# Designing a minibinder against an ArsR family regulator

A protein surface that mixes long, positively charged side chains with small polar and nonpolar ones poses a chemical problem: a binder must fit its shape while compensating for the water it displaces from polar groups. Here that surface belongs to a DNA-binding transcriptional regulator of the ArsR family from Aquamicrobium, and the binder is a helical protein of 88 residues.

Target sequence: MRAMKNILTEQAAAFLALTANSKRLEILSLLMREELSVNTLASLVGLSQSALSQHLAKLRCGGLVETRRERQTIYYSCNCRSVERLLCLMEDLFADRKAVRSLDTGT

Starting binder: SSPEEEEEALFAKWQRLYDGVLAEIALADEEDLSPEELEAHRQLFLQRLSQMLAQGPPPEFRREIEAQMAYLREAIRENRERMRRAAQ

Folding the sequences together gives this model.
């Protein structure tokens, strides 16, 4: 029991570290919906293809995304249930709130 | 048994090599490294990517490696400008 608990917390920490980046969360959200090429993803998230490829490599090394090659194009997808549940949780926690709106002088 | 199996093995080898270096590049960008440490890491990444190009990667990885080297050269240039500005 104690050893299994320690392995679980290490796995959870690694998963959280992989997702602790706003661009990586955006990428995962898009890839949960459809399979996309690097070129298409880069346009959608507003990154250069090089910067996007760095994020994708980190996600693939962490096992959160998969690749499929077709001719000379690499397509990415995400079918990870843990990512799906995380994104749903993030929506539940933050969808109805802006972090700080105290300086909105519309009053 | 087939040319398809050999092609898939070659692709998987290069995917592993490529993912490894890019994950390190991304890690260095996300850590709180000093500008001097970051430059040193980026120079080593350029050397590794150049060596990978010399090994003759498949076209899809060759293009990606070349793009990463261009990114690193620009990132080094921008980081050096930041260091010069901070010294003023």
């Amino acid at each position: 029991m104690r050893a299994m608990k320690n392995i679980l917390t290490e796995q959870a920490a690694a998963f959280l570290a992989l997702t602790a980046n706003s661009k990586r969360l955006e990428i995962l959200s898009l890839l949960m919906r459809e399979e996309l090429s690097v070129n298409t993803l880069a346009s959608l998230v507003g990154l250069s293809q090089s910067a996007l490829s760095q994020h994708l490599a980190k996600l693939r090394c962490g096992g959160l995304v998969e690749t499929r090659r077709e001719r000379q194009t690499i397509y990415y997808s995400c079918n990870c249930r843990s990512v799906e549940r995380l994104l749903c949780l993030m929506e539940d926690l933050f969808a109805d709130r802006k972090a700080v709106r105290s300086l909105d002088t519309g009053t | 048994s087939s040319p398809e199996e050999e092609e898939e093995a070659l692709f998987a080898k290069w995917q592993r090599l490529y993912d490894g270096v890019l994950a390190e590049i991304a890690l260095a960008d996300e850590e709180d490294l000093s500008p001097e440490e970051l430059e040193a890491h980026r120079q080593l990444f350029l050397q590794r990517l150049s060596q990978m190009l010399a090994q003759g990667p498949p076209p899809e990885f060759r293009r990606e490696i070349e793009a990463q080297m261009a990114y690193l050269r620009e990132a080094i240039r921008e980081n050096r400008e930041r260091m010069r500005r901070a010294a003023q």

All structures and outcomes here come from model predictions, not experiments. Each candidate carries one or more swaps in the binder and is compared with the template, the best design so far.

## D19I

What happens when isoleucine replaces aspartate in the binder's first helix?

Result: D19I ranks lower. D19 packs against target A57 and R60 and forms a salt bridge with R60. Isoleucine cannot pair with that charge, which may be why the candidate has no reliable predicted pose.

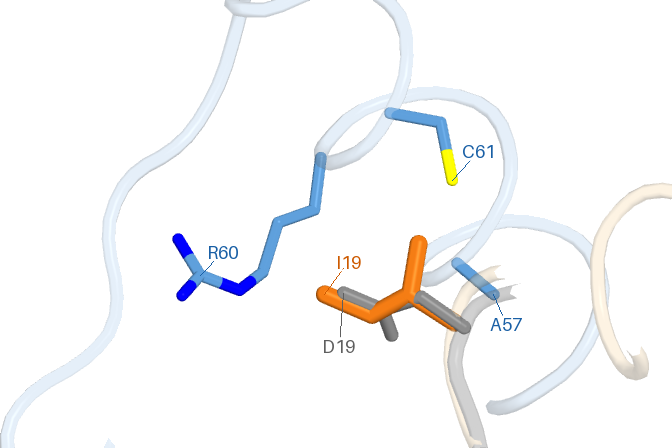
D19I overlaid on the template's pose near target A57, R60 and C61, with the old side chain gray, the new one orange and target residues blue. Dashes in these pictures mark polar contacts in a single prediction; the description keeps to bonds found in a majority of the models.

## L27S

How does serine compare with leucine later in that helix?

Result: The calculation disfavors L27S. Either residue only grazes target K58, so the effect may be indirect. Binder Q15 trades packing on target R60 for a hydrogen bond to T67, and binder A23 gains target C61. Binder D19 and L22 lose their packing on target A57 and Q54, respectively.

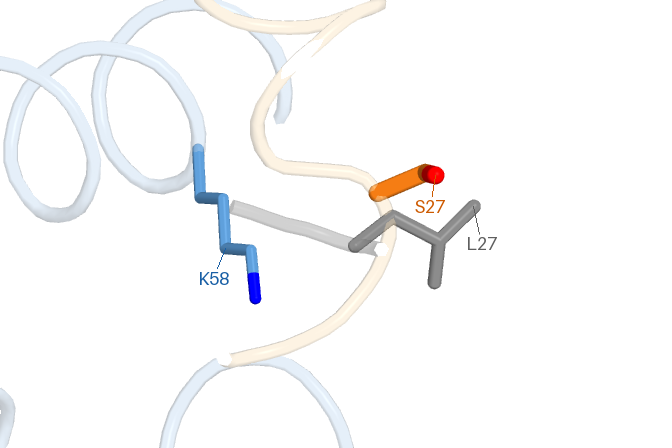
L27S beside target K58.

## E8Q/F11N/F61I/A67I

What follows from E8Q/F11N in the first helix together with F61I/A67I in the third?

Result: This candidate is expected to be a much weaker binder, and its pose is uncertain. F11 lies against target R69 and I74, while the other replaced residues make little contact. Losing the aromatic ring is a plausible cause, though it is not isolated.

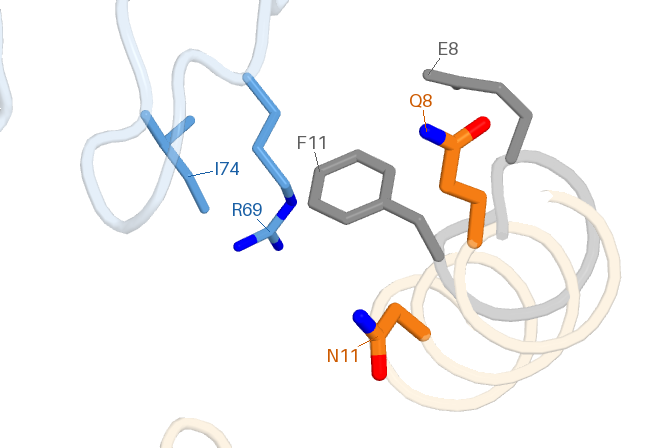
F11N and E8Q near target R69 and I74.

## G20P

What does proline do in place of a first-helix glycine?

Result: G20P leaves the ranking about the same, so the template stays. Both residues just brush target C61, and binder E60 loses its packing on target Q72. Proline usually strains a helix, and the contacts do not explain this tolerance.

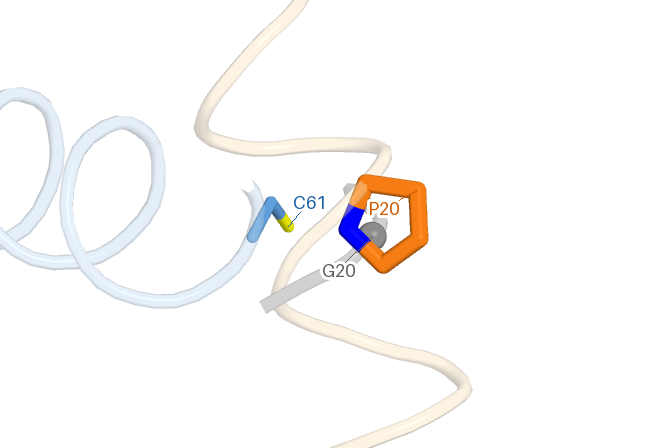
G20P beside target C61.

## Q68S

How does shortening a third-helix glutamine to serine fare?

Result: Q68S is expected to hurt badly. Q68 packs on target S50 and hydrogen-bonds to its backbone and to Q54. Serine is probably too short to span these partners, and no dependable pose emerges.

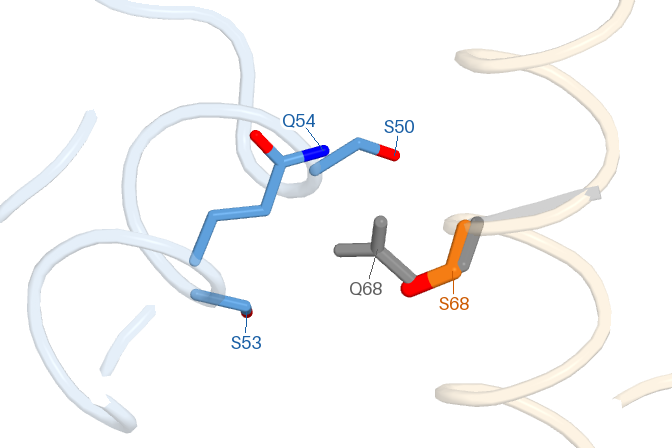
Q68S overlaid on the template's pose near target S50, S53 and Q54.

## F11Q/L22Q/A26E/E30W

What is the effect of these swaps along the first helix?

Result: The set ranks far lower, with no trustworthy pose. In the template, F11 packs on target R69 and I74, L22 on S53, Q54 and A57, and A26 on Q54 and K58. All become polar, while tryptophan removes the charge that pairs E30 with target R24 and K58. Any of these could contribute.

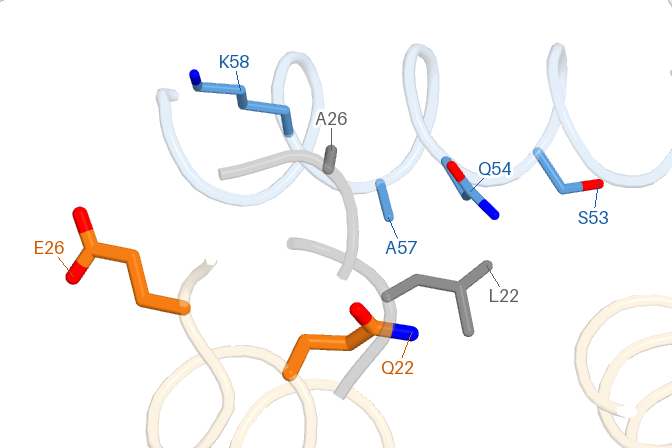
L22Q and A26E overlaid on the template's pose near target S53, Q54, A57 and K58.

## D19E/A23V/D29Y/E30R

How does this combination in the first helix compare?

Result: It is disfavored by the calculation, and its placement is unresolved. E30R puts a positive charge where target R24 and K58 had an acidic partner, and D19E lengthens the partner of target R60. A23 and D29 make only marginal contact beforehand. Repulsion is a reasonable but unproven explanation.

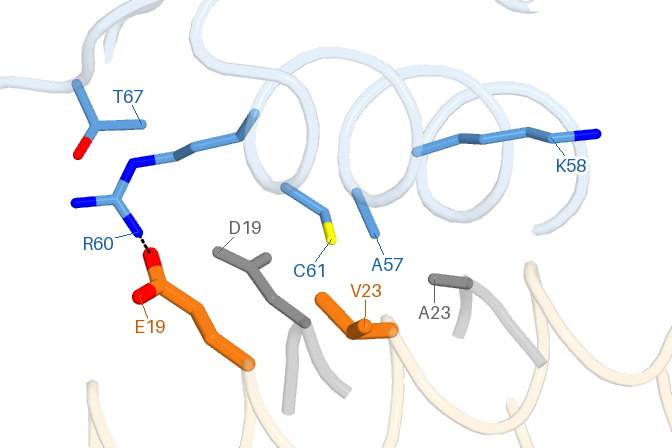
D19E and A23V near target A57, K58, R60, C61 and T67.

## L22F/A26E/E60A/R63Q

What happens when L22F/A26E joins the third-helix swaps E60A/R63Q?

Result: A weaker binder is expected, without a reliable pose. Larger side chains at binder positions 22 and 26 may crowd the target around Q54. E60A also removes the acid that pairs with target R69, whereas binder R63 only skims target Q72. The effects cannot be separated.

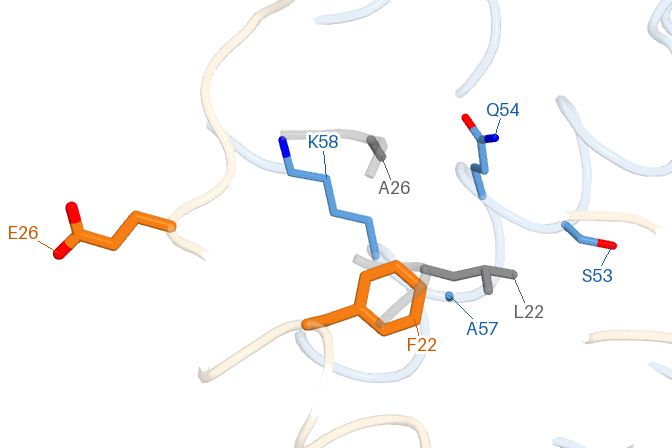
L22F and A26E overlaid on the template's pose near target S53, Q54, A57 and K58.

## D29E

What does lengthening an acid late in the first helix do?

Result: D29E ranks higher and becomes the template. Both acids lie at the fringe of target Q54, so contacts do not explain the gain. Glutamate's greater preference for helices may contribute.

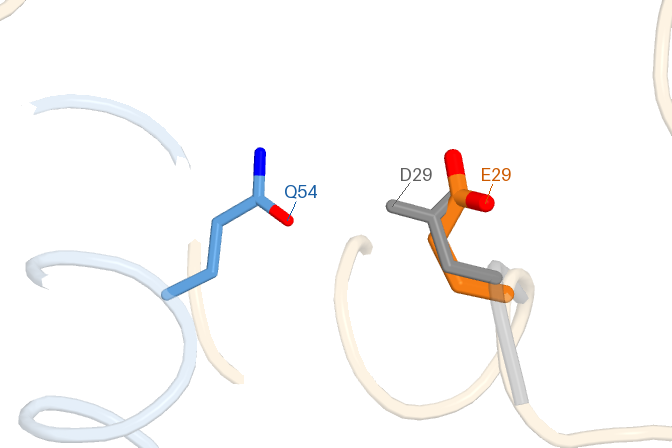
D29E beside target Q54.

## Q15E/D19Q/E64L/Q68L

How does the binder respond to Q15E/D19Q in the first helix and E64L/Q68L in the third?

Result: The calculation strongly disfavors this candidate and cannot place it with confidence. Q15 and D19 both meet target R60, and D19Q removes the bridging charge. The leucines cannot make the hydrogen bonds from E64 to target S53 or from Q68 to target S50 and Q54. These losses may add up.

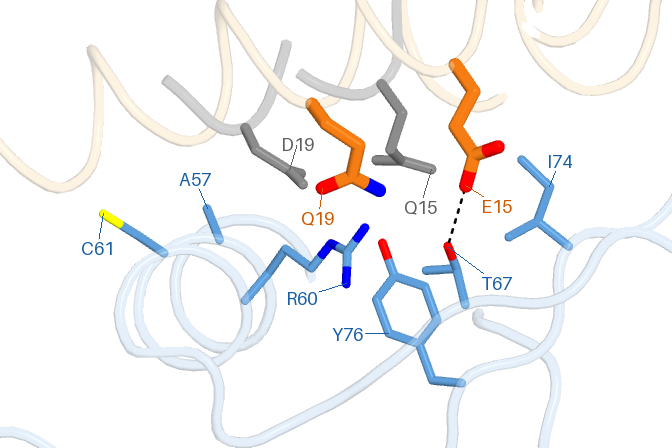
D19Q and Q15E near target A57, R60, C61, T67, I74 and Y76.

## E7D/F11N/Y18P/Y71F

What comes of E7D/F11N/Y18P in the first helix with Y71F in the third?

Result: Much weaker binding is expected, and the pose is uncertain. The swaps shorten E7, which bridges to target R69, and remove F11's ring from the same arginine. Y18, barely in reach of target S53, becomes a potentially helix-bending proline, while Y71, on target S50, loses its hydroxyl. No single cause is established.

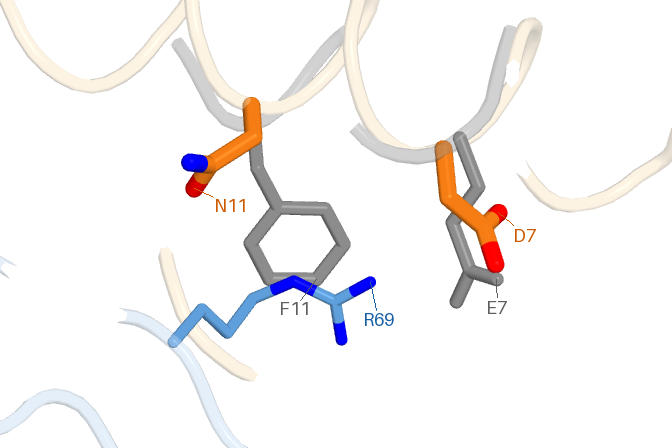
F11N and E7D overlaid on the template's pose near target R69.

## E8D

How does a shorter acid fare early in the first helix?

Result: E8D ranks about level with the template and is not kept. D8 forms a salt bridge with target R69, where E8 has no lasting contact. That arginine already has acidic partners, so another may add little.

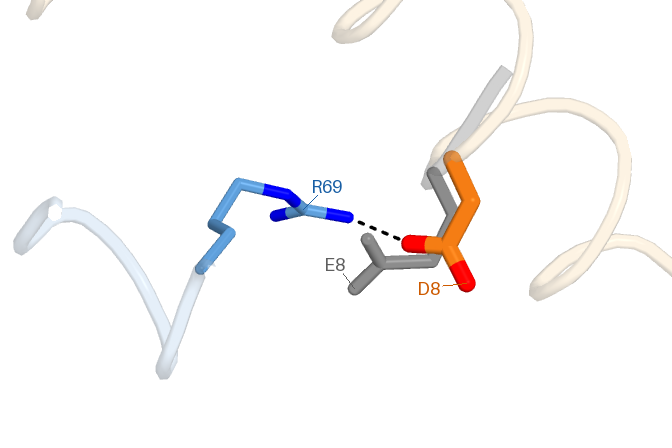
E8D beside target R69.

## L27D

What happens when aspartate replaces the first-helix leucine at position 27?

Result: L27D is expected to be a much stronger binder and joins D29E in the template. L27 has no stable contact here, but D27 forms a salt bridge with target K58, and binder Y71 gains packing on target A51. Since serine ranks below leucine at this position, charge rather than polarity alone probably matters.

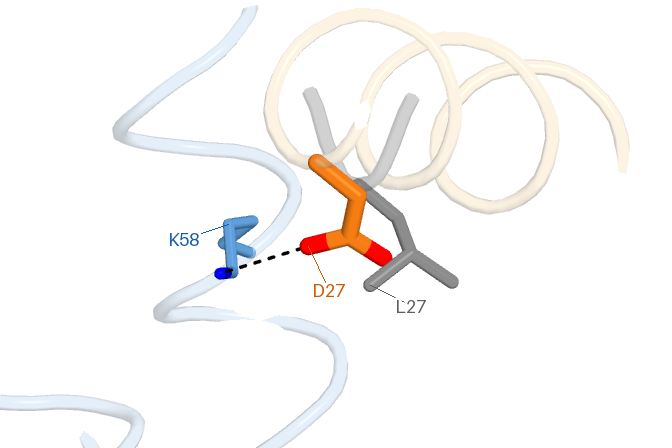
L27D beside target K58.

## F11Y/A23K/D27S/E60Y

What is the effect of F11Y/A23K/D27S in the first helix with E60Y in the third?

Result: This candidate ranks far lower. S27 loses the salt bridge to target K58, and Y60 trades the bridge to target R69 for packing on I74. K23 rests on target C61 and the like-charged K58. Y11 keeps its packing on target R69, but binder Y71 leaves target A51. Poorer charge matching is a likely shared cause.

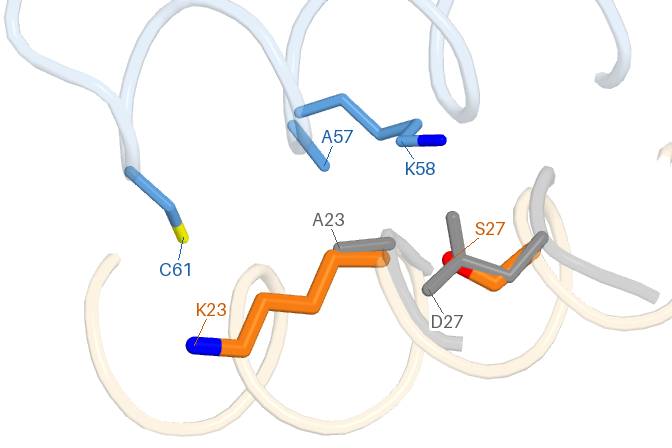
A23K and D27S near target A57, K58 and C61.

## A26N

How does asparagine compare with alanine at this first-helix position?

Result: A26N is expected to hurt. A26 packs on target Q54 and K58. N26 keeps Q54, leaves K58 and hydrogen-bonds to target R24 and H55, while binder E30 gains a hydrogen bond to target N21. The new bonds may not repay the lost packing and the cost of shedding water.

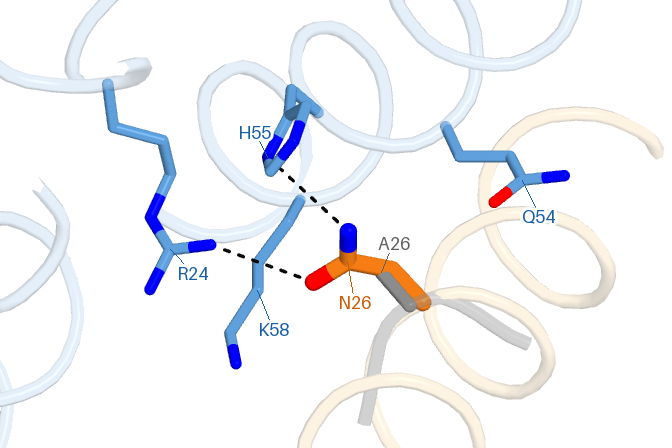
A26N among target R24, Q54, H55 and K58.

## R62A

What does trimming a third-helix arginine to alanine do?

Result: The calculation shows no real preference, and the template is unchanged. Neither residue has a persistent target contact, which fits a position outside the interface.

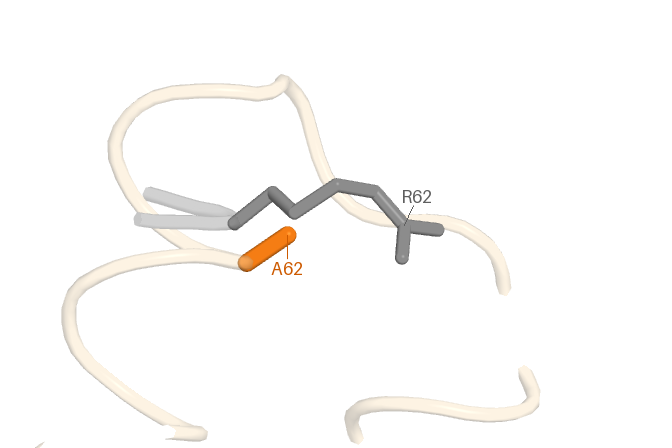
R62A, with no target residue close enough to be drawn.

## E8D on the D29E/L27D template

How does E8D fare in this background?

Result: It again makes little difference and is not kept. E8 grazes target R69, and D8 holds no consistent contact. The salt bridge seen earlier therefore looks incidental.

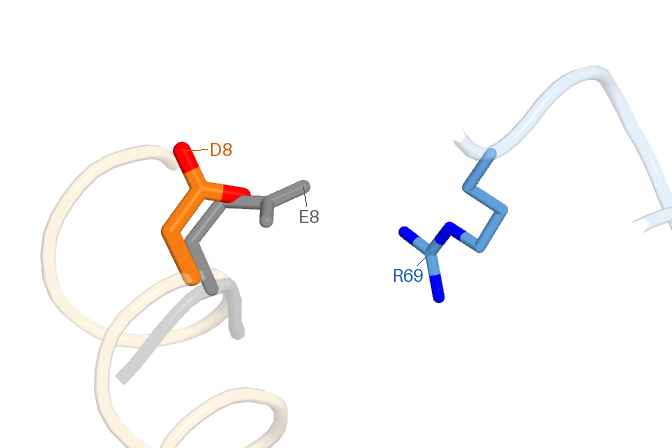
E8D near target R69.

## E8D/A23V/A26N/D32G

What happens when E8D/A23V/A26N in the first helix accompanies the loop swap D32G?

Result: The combination is favored by the calculation, and all its swaps enter the template. V23 packs on target A57 and C61, whereas A23 rests on K58. N26 exchanges alanine's packing for hydrogen bonds to target R24 and K58, and binder E30 bonds to target N21. D8 stays peripheral, and G32 has no steady contact.

Alone, A26N ranks lower and E8D is neutral. Valine may improve the fit around asparagine, or glycine may relax the loop, but neither is tested separately.

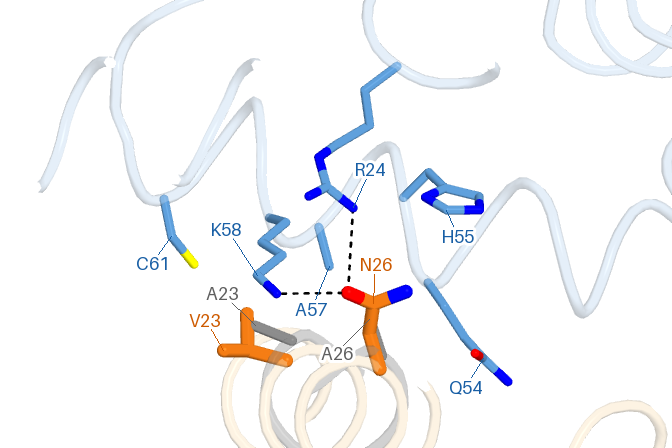
A26N and A23V among target R24, Q54, H55, A57, K58 and C61.

## N26H

How does histidine compare with asparagine at position 26?

Result: N26H is strongly disfavored. H26 keeps the hydrogen bond to target R24, loses the one to K58, and packs on Q54, H55 and K58. Binder E64 gains a hydrogen bond to target S53, but binder I25 leaves target Q54, and binder E30 loses its salt bridges to target R24 and K58. The bulkier ring probably disturbs this charged network.

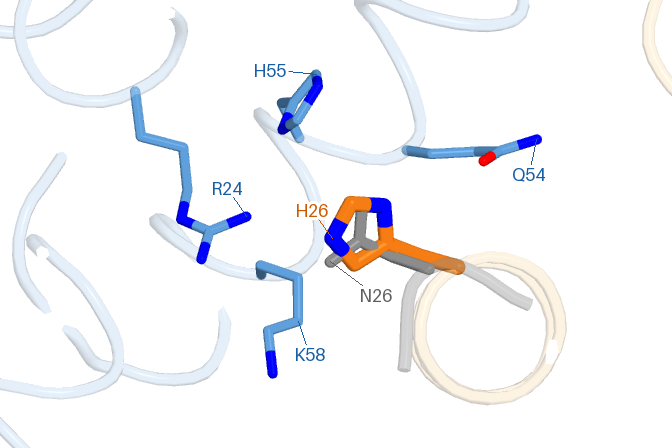
N26H among target R24, Q54, H55 and K58.

## What this target wants from a binder

The best design carries E8D/A23V/A26N/L27D/D29E/D32G. It ranks far higher than the start, and its interface is predicted with confidence.

Final binder: SSPEEEEDALFAKWQRLYDGVLVEINDAEEEGLSPEELEAHRQLFLQRLSQMLAQGPPPEFRREIEAQMAYLREAIRENRERMRRAAQ

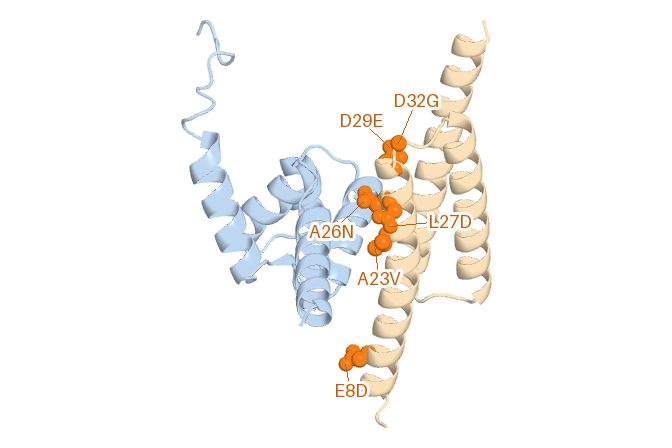
The final complex, with the target pale blue, the binder pale orange and side chains that differ from the start as orange spheres.

The predictions favor acids facing the target's basic residues: binder D19 at target R60, D27 at K58, E30 at R24 and K58, and E60 at R69. Single swaps support positions 19 and 27, while the others rest on contacts and combined swaps.

Between these charges, the modelled interface uses nonpolar packing. Binder F11 lies on target R69 and I74, L22 and V23 cover the patch around target A57, I25 meets target Q54, and Y71 rests on target S50 and A51. Position 68 favors a polar side chain with glutamine's reach to target S50 and Q54. Asparagine at position 26 is favored only together with its accompanying swaps.

The calculations argue against removing the paired acids, shortening Q68 or putting histidine at position 26. Less directly, they discourage positive charges near target R24 and K58, and polar amides in place of F11 or L22. Added contacts alone do not assure a higher ranking, especially when existing salt bridges are lost.